Nanobody variants against a bacterial GDP-mannose pyrophosphatase

The starting design is a nanobody (VHH) that sits across a helix of its target, a bacterial GDP-mannose pyrophosphatase, and reaches the strands and loops on either side.

Target sequence: MQNSDGHGDTVVLGAGRFIQLVRHGRWEWAERINASGAAALVPITDEGAIILIEQTRPPLGGPVIELPAGLVGDIPGQEDEDMALAAGRELVEETGYEAREVTFLARGPSSPGLSSECLALFLATGLRRVGPGGGVEHEDITVHEIALSEVDGWLRARAGAGVHIDVKVYAGLYFARQHLDAGGS

Starting design: EVQLVESGGGLVQPGGSLTLSCAASGFTFSYSPMAWYRQAPGKKRELVAGILLPRLKKYADSVKGRFTISRDNAKNSVYLQMNSLRAEDTAVYYCAALIYDPESGAIYRYWGQGTLVTVSS

Folding the sequences together gives this model.
């Protein structure tokens, strides 16, 4: 909780239900009102396939290929084990897969020139289908299962067809491949 | 109203065992990750163990092999079996739940009141 008192303080310039515009000095950025962070997962099946999601994103006016992800309203640590549990729950909800293991990969800003949002990336392995996926209310999520050996070509083809690819997909693949190569496999 | 009620704390000798229980109400228990945290005097509250579904469990390195987390969705309860207790396990233990809020679209952590575990020779 942050108090403002005028000099050098952050002020709210405008707010919707979920996002507010703030200013501190000469700098303006977006903040999420009800969440302090986000977690995303790179889910890899025992057969070596990645699970990705696709949904329409109103700000982009069309479909986006993304990692499964969710918002966390109170995160006491950016890479601690309870973010892994929250991420695991989001994976079940969006894709229908339960993971046996959720392992921290990396943390970083989503868009540091625009927002304060930081994202934690996790590897999810030992996947088992336990539900339908597809998201919650008003979400219409398509789940894709793509072999790691084919995913780069698959992403190029989808991008060439006009589907947006969230850059976090590529960051996730980068860190997951390094983790699996370095000694996890 | 979310409620998390811990029980089972107490005084135990080193090498002994305790089982902590947490009874939960006011939310959909079966889809919510549950966890145990602890806080020793002068220390930060730290994660001890967490559980989402029967297969996804997490443990702090300091308790691996000695503590076991489990849940019983029919009883809306989560348990922490603590074996081979040591003096450094002395702390207040808190039940926590990670609960999805459809209004905000985010997951929030909720805390119980805590139960004291004292390991004393």
């Amino acid at each position: 909780m942050q108090n403002s008192d005028g000099h050098g303080d952050t002020v709210v310039l405008g707010a919707g239900r979920f996002i507010q515009l703030v200013r501190h000095g000469r700098w303006e950025w977006a903040e999420r009102i009800n969440a302090s962070g986000a977690a995303a997962l790179v889910p890899i099946t025992d057969e070596g396939a990645i699970i990705l999601i696709e949904q329409t994103r109103p700000p982009l006016g069309g479909p986006v290929i993304e990692l499964p992800a969710g918002l966390v309203g109170d995160i006491p640590g950016q890479e601690d084990e309870d973010m892994a549990l929250a991420a695991g729950r989001e994976l079940v909800e969006e894709t229908g897969y339960e993971a046996r293991e959720v392992t921290f990969l990396a943390r970083g800003p989503s868009s540091p020139g625009l927002s304060s949002e930081c994202l934690a990336l996790f590897l999810a392995t030992g996947l088992r289908r336990v539900g339908p996926g597809g998201g919650v209310e008003h979400e219409d999520i398509t789940v894709h299962e793509i072999a790691l050996s084919e995913v780069d070509g698959w992403l190029r083809a989808r991008a060439g067809a006009g589907v947006h690819i969230d850059v976090k997909v590529y960051a996730g693949l980068y860190f997951a491949r390094q983790h699996l190569d370095a000694g996890g496999s | 109203e979310v409620q998390l009620v811990e029980s089972g704390g107490g005084l135990v000798q080193p090498g002994g065992s305790l089982t902590l229980s947490c009874a939960a109400s006011g939310f959909t228990f079966s889809y919510s990750p549950m966890a145990w945290y602890r806080q020793a005097p002068g220390k930060k509250r730290e994660l001890v163990a967490g559980i989402l579904l029967p297969r996804l469990k997490k443990y702090a390195d300091s308790v691996k092999g000695r503590f076991t987390i489990s849940r019983d969705n029919a009883k809306n309860s989560v348990y922490l079996q603590m074996n081979s207790l040591r003096a450094e396990d002395t702390a207040v233990y808190y039940c926590a739940a990670l609960i999805y809020d459809p209004e905000s679209g985010a997951i929030y952590r909720y805390w119980g009141q805590g139960t004291l575990v004292t390991v004393s020779s």

All structures and outcomes here are predictions from a structural model, plausible but untested by experiment. Residues are numbered sequentially along each chain, not by an antibody scheme.

Along the helix, binder Pro33, Leu52 and Leu98 cover parts of the stretch from target Asp82 to Arg89, while binder Tyr37 and Arg109 make polar contacts with Asp82. CDR2 extends to the target strand running from Glu98 to Val102. CDR3 lies against target Leu71 and Gly73 and reaches Arg17 and Asn34. Each step makes one substitution in the parent, meaning the best design so far.

1. Would the L56R variant outcompete the parent for the target? No, it is predicted to lose by a wide margin. In CDR2, binder Leu56 rests against target Leu85, Glu101 and Val102, where helix and strand meet. With arginine, the nanobody cannot be placed reliably, so there are no new contacts to compare. A long, charged side chain probably fits poorly in this largely nonpolar spot. Leu56 stays.

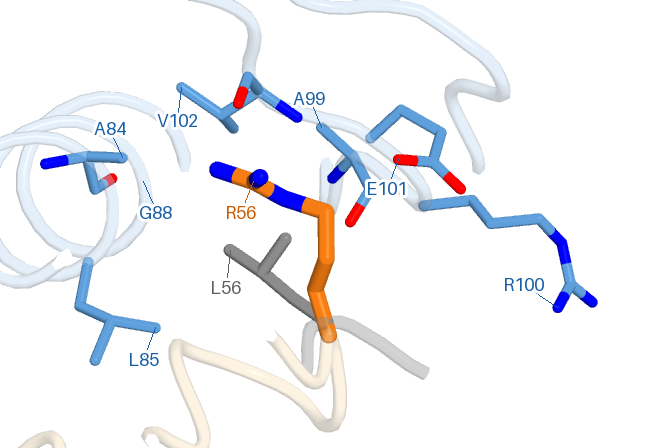
L56R laid onto the parent's pose, with the old side chain gray, the new one orange, and target residues including Leu85, Glu101 and Val102 blue. These views use one predicted model apiece and draw its polar contacts as dashes; only those that persist from model to model count as bonds in the text.

2. Is the L56I variant a stronger binder than the parent? No, it is predicted to be far weaker. Leucine's fit against target Leu85, Glu101 and Val102 again gives way to an uncertain placement. Isoleucine is just as large and nonpolar but branches nearer the backbone, which suggests that shape matters here as well as hydrophobicity. The parent is unchanged.

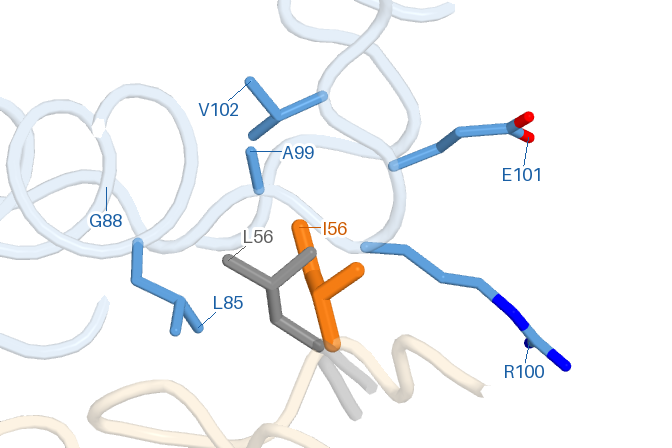
L56I beside target Leu85, Glu101 and Val102.

3. Briefly, what does I107D do to binding? It has no clear predicted effect. In CDR3, binder Ile107 touches target Ala86 and Glu90, and its main chain hydrogen-bonds to that of target Leu71 and Gly73. Aspartate keeps this pairing and forms a salt bridge with target Arg89, but lies near the negative Glu90. Attraction and repulsion may roughly cancel. Ile107 stays.

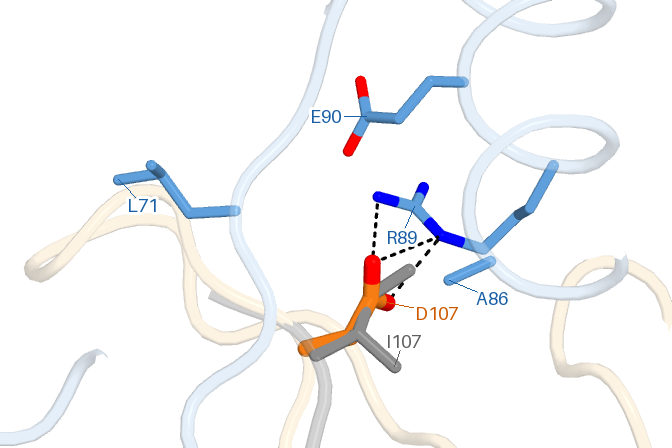
I107D among target Leu71, Ala86, Arg89 and Glu90.

4. Would the Y100K variant outcompete the parent? Yes, the prediction is that it would. Binder Tyr100, in CDR3, lies against target Arg89 and Val136. Lysine instead forms salt bridges with Glu90 and Glu93 on the target helix, and this charge matching probably explains the gain. Elsewhere, the backbone of binder Tyr31 gains a hydrogen bond to target Arg89, and binder Glu103 settles against target Arg17. Y100K is carried forward.

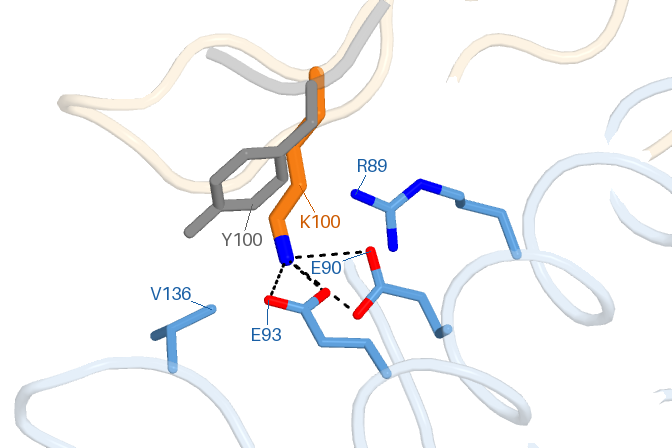
Y100K with target Arg89, Glu90, Glu93 and Val136.

5. Is the I107Y variant a stronger binder than the parent? No, it is modelled as weaker. Tyrosine keeps isoleucine's backbone pairing and its contact with target Ala86, and also reaches Arg89 and hydrogen-bonds to Glu90. However, binder Lys58 loses its salt bridge to target Glu81, and binder Ser104 leaves target Asn34. Making room for the ring may disturb the wider interface. Ile107 is retained.

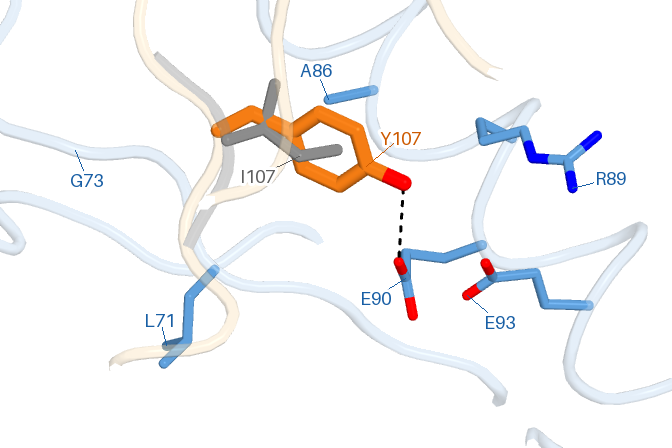
I107Y near target Leu71, Gly73, Ala86, Arg89 and Glu90.

6. In short, how does K100H affect binding? It impairs predicted binding. The salt bridges from binder Lys100 to target Glu90 and Glu93 disappear, and histidine simply leans on target Arg89. Binder Tyr31 also loses its hydrogen bond, and binder Ser104 its contact with target Phe18. Shorter and mostly neutral, histidine seems unable to serve the acidic patch as lysine does. Lys100 stays.

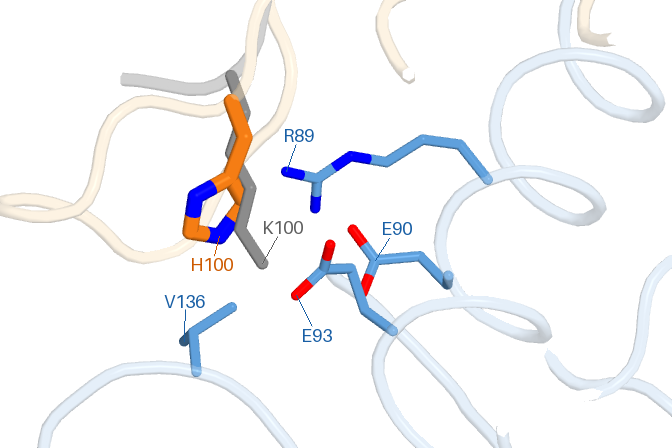
K100H with target Arg89, Glu90, Glu93 and Val136.

7. Would the L52P variant beat the parent to the target? No, it is expected to lose heavily. Binder Leu52, in CDR2, lies over target Gly88 and Arg89, where glycine leaves room on the helix surface. The proline variant finds no dependable binding position. Proline has less reach, restricts the backbone and lacks an amide hydrogen, so it may both uncover the helix and distort CDR2. Leu52 remains.

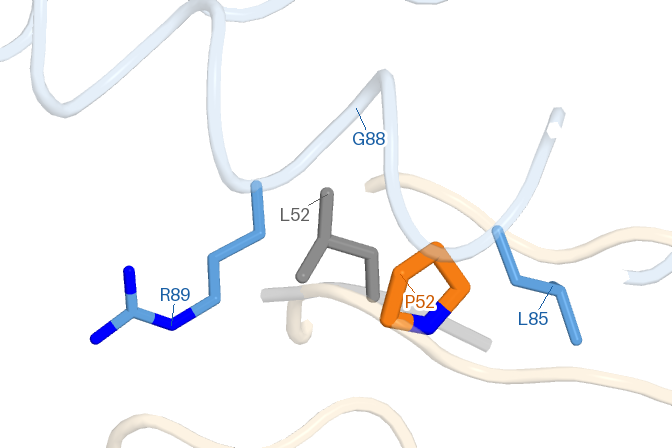
L52P beside target Leu85, Gly88 and Arg89.

8. Is the K58I variant a stronger binder than the parent? Yes, it is computed to be stronger. Binder Lys58, in CDR2, lies along target Glu81 and Leu85, with a salt bridge to Glu81 and a hydrogen bond to the backbone of target Val102. Isoleucine keeps only the packing. Binder Arg55 trades its salt bridge with target Glu98 for a backbone hydrogen bond, and binder Tyr31 loses its bond to target Arg89. Nonpolar cover for Leu85 may be worth more than these polar contacts, which must compete with water. K58I joins the parent.

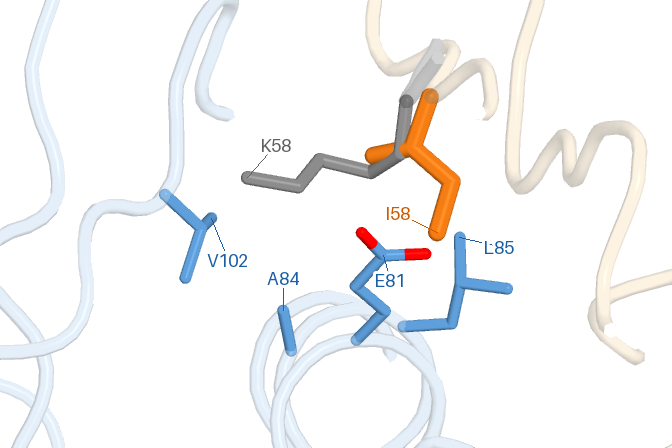
K58I with target Glu81, Ala84, Leu85 and Val102.

9. Briefly, what does A106V do to binding? Predicted binding is about the same. Binder Ala106, in CDR3, touches target Leu71, and valine extends that contact to Ala35 and Val72. Meanwhile, binder Arg109 loses a hydrogen bond to the backbone of target Pro76. The site apparently has room for more bulk, with no net reward for filling it. Ala106 stays.

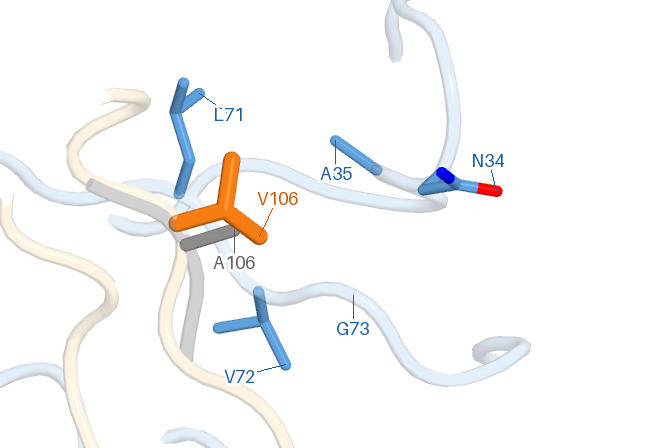
A106V among target Ala35, Leu71 and Val72.

10. Would the I51F variant outcompete the parent? No, it is predicted to fall far behind. Binder Ile51, in CDR2, only grazes target Leu85, and phenylalanine makes no consistent contact. Binder Leu52 shifts from target Gly88 toward Leu85, and binder Pro54 meets target Glu98. In the binder's framework, Tyr37 and Leu47 lose hold of target Asp82 and Glu81, respectively. The ring probably acts indirectly, crowding the nanobody and altering how it sits. Ile51 is kept.

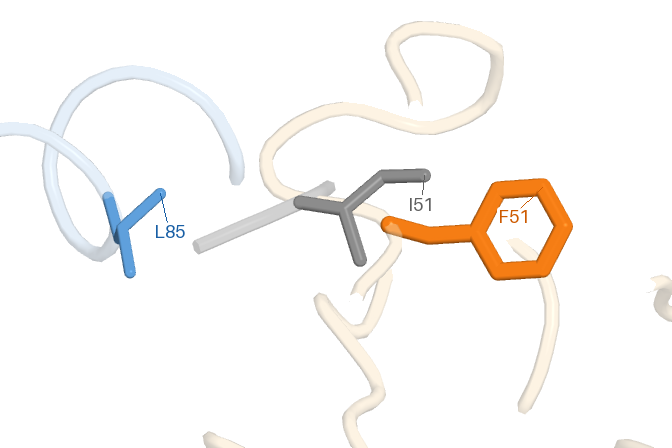
I51F near target Leu85.

11. Is the I58N variant a stronger binder than the parent? No, its modelled binding is much weaker. Where binder Ile58 fits against target Glu81 and Leu85, asparagine hardly reaches either. Both isoleucine and the earlier lysine offer a stretch of hydrocarbon to this surface, and a short polar amide probably cannot replace it. Ile58 remains.

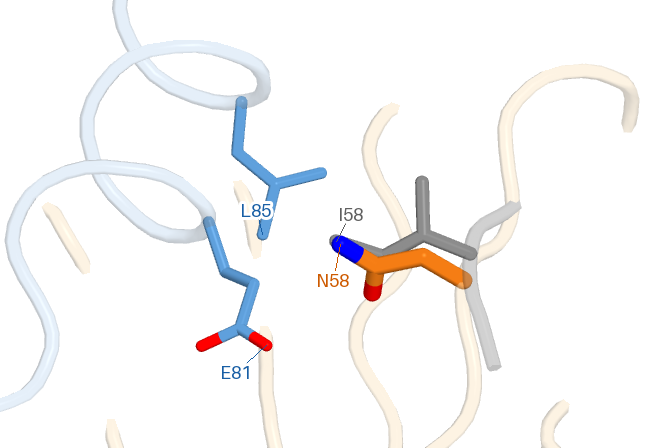
I58N beside target Glu81 and Leu85.

12. In short, how does Y108T affect binding? It is predicted to impair it. Binder Tyr108, in CDR3, lies against target Asn34 and Gly73 and hydrogen-bonds to the Asn34 backbone. Threonine retains only the Gly73 contact, presumably because its hydroxyl sits on too short a side chain. Contacts gained from binder Arg55 to target Glu98, and from binder Ile107 to target Arg89, do not compensate. Tyr108 stays.

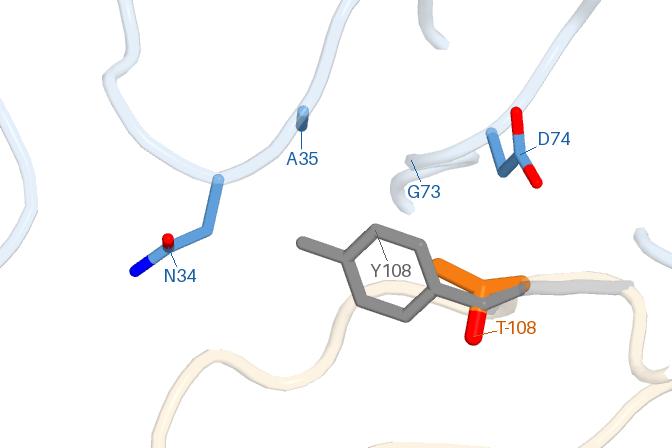
Y108T with target Asn34, Ala35, Gly73 and Asp74.

13. Would the I107F variant outcompete the parent? No, it is expected to lose. Phenylalanine preserves isoleucine's backbone pairing and its contacts with target Ala86 and Glu90, and adds Arg89. Binder Lys100 loses its close approach to that arginine, and binder Arg55 its backbone hydrogen bond with target Glu98. Taken with the tyrosine result, this suggests that an aromatic ring is too bulky here. The parent keeps Ile107.

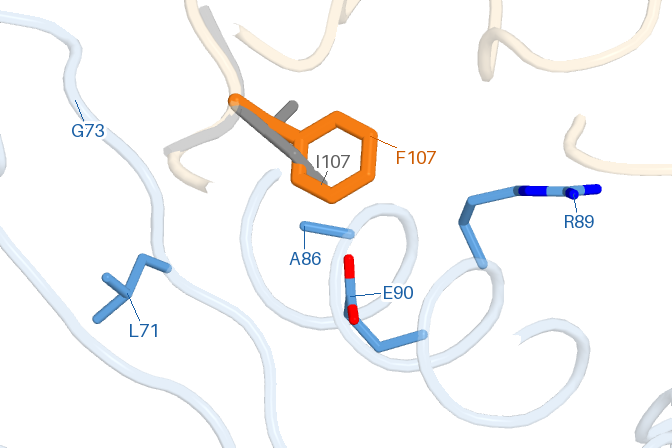
I107F among target Leu71, Gly73, Ala86, Arg89 and Glu90.

14. Is the L98D variant a stronger binder than the parent? No, it is computed to be weaker. In this parent, binder Leu98 of CDR3 rests on target Leu85, whereas aspartate finds no lasting partner. Binder Leu56 picks up Leu85 and binder Arg55 regains its salt bridge, but binder Arg109 loses its bond to target Pro76. The likely cost is lost nonpolar cover, perhaps worsened by a negative charge near target Asp82. Leu98 is retained.

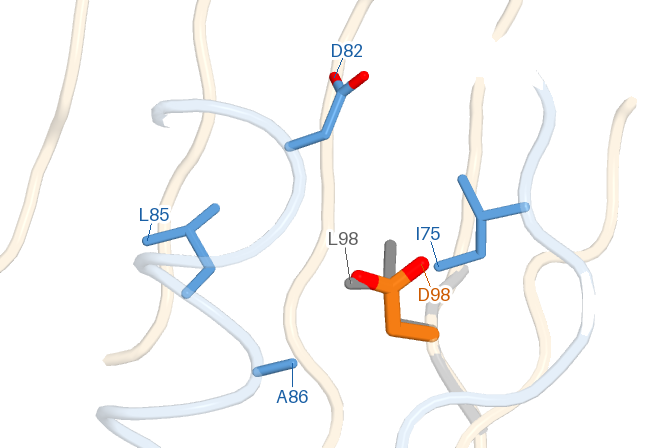
L98D near target Ile75, Asp82, Leu85 and Ala86.

15. Briefly, what does L56R do to binding in the current parent? It greatly impairs predicted binding. Binder Leu56 touches target Glu101 and Val102, while arginine keeps only Val102. Binder Arg55 gains a salt bridge with target Glu98. These modest changes do not explain so large a drop, but the result agrees with the earlier substitutions here in pointing to a site shaped for leucine. Leu56 stays.

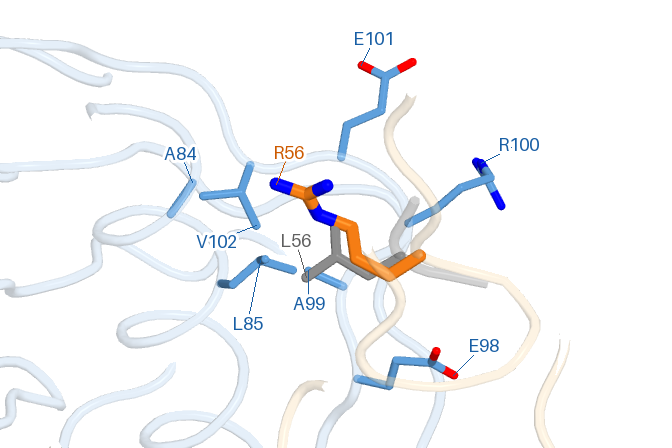
L56R with target Leu85, Glu98, Arg100, Glu101 and Val102.

16. Would the L53T variant outcompete the parent? Yes, it is predicted to win. At this CDR2 position, leucine and threonine both touch target Glu98, so the direct contact does not explain the gain. Binder Tyr31 recovers its hydrogen bond to target Arg89, and binder Leu56 its contact with target Leu85. Binder Arg55 exchanges its other Glu98 contacts for a salt bridge, while binder Arg109 releases target Pro76. A smaller, polar residue may let the loop settle better beside the glutamate. L53T is carried forward.

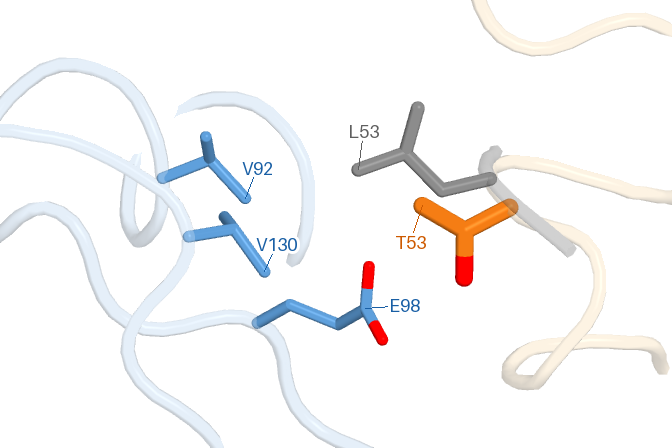
L53T beside target Val92, Glu98 and Val130.

17. Is the R55P variant a stronger binder than the parent? No, it is modelled as weaker. Binder Arg55, in CDR2, pairs with target Glu98 and hydrogen-bonds to the backbone of target Gly126, while lying against the target's positive Arg100 and Arg128. Proline touches only Arg100. Binder Thr53 gains a hydrogen bond to Glu98, but CDR3 loses contacts with target Ala86 and Asn34. Arginine's reach and bonding apparently outweigh the nearby like charges. Arg55 remains.

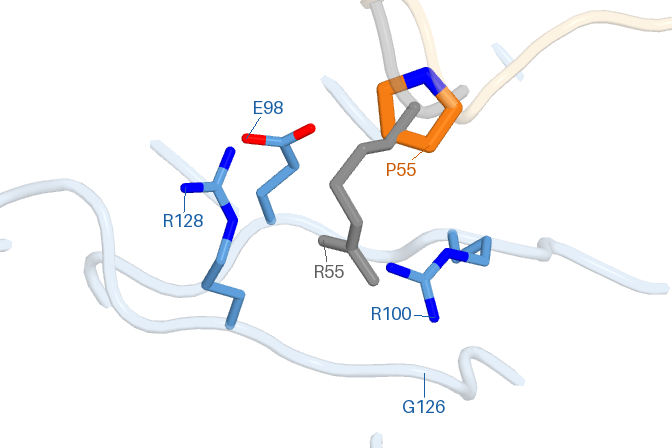
R55P with target Glu98, Arg100, Gly126 and Arg128.

18. In short, how does T53Y affect binding? It is predicted to impair it. Binder Thr53 touches target Glu98, whereas tyrosine lies against target Val92. Binder Arg55 gains packing with Glu98, but binder Tyr31 loses its bond to target Arg89, and binder Leu98 its contact with target Ala86. With both leucine and tyrosine trailing threonine, a compact side chain seems to suit this position. Thr53 stays.

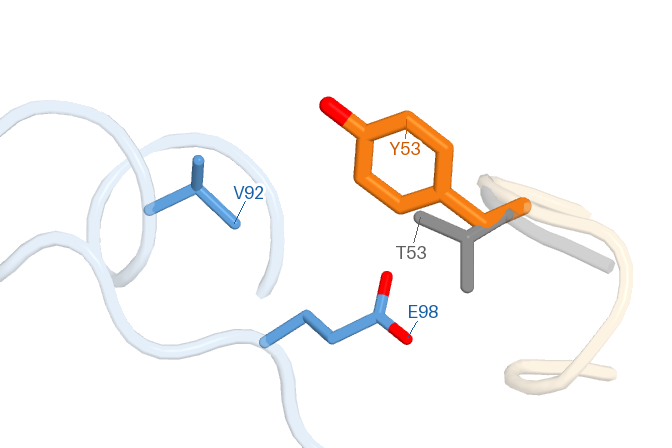
T53Y beside target Val92 and Glu98.

The best design of the series carries L53T, K58I and Y100K. It is predicted to bind far better than the starting design, and its interface is modelled with confidence.

Final design: EVQLVESGGGLVQPGGSLTLSCAASGFTFSYSPMAWYRQAPGKKRELVAGILTPRLKIYADSVKGRFTISRDNAKNSVYLQMNSLRAEDTAVYYCAALIKDPESGAIYRYWGQGTLVTVSS

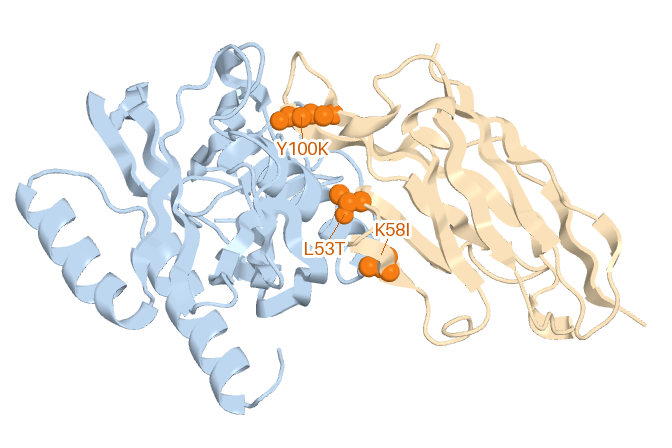
The whole final complex, with the target pale blue, the binder pale orange, and the side chains changed by L53T, K58I and Y100K as orange spheres.

Against this target, the predictions favor nonpolar cover for the middle of the helix, with polar partners toward its ends. Binder Pro33, Leu52, Leu56, Ile58 and Leu98 cover the surface around target Leu85, Ala86 and Gly88. Toward one end, lysine at binder position 100 meets target Glu90 and Glu93. Toward the other, binder Tyr37 and Arg109 engage target Asp82, though they, like Pro33, are not varied here.

Beside the helix, the predictions favor a compact threonine at binder position 53 and a long, positive arginine at 55, both next to target Glu98. On the opposite side, binder position 107 pairs through its backbone with target Leu71 and Gly73 and accepts isoleucine or aspartate, while binder Tyr108 supplies the reach to target Asn34. Binder position 106 takes alanine or valine about equally well.

The largest predicted penalties in the binder come from phenylalanine at 51, proline at 52, arginine or even isoleucine at 56, and asparagine at 58. The predictions also argue against aromatic rings at 53, 100 and 107, proline at 55, aspartate at 98 and threonine at 108. They favor side chains whose size, shape and charge fit the site over those that merely touch more of the target.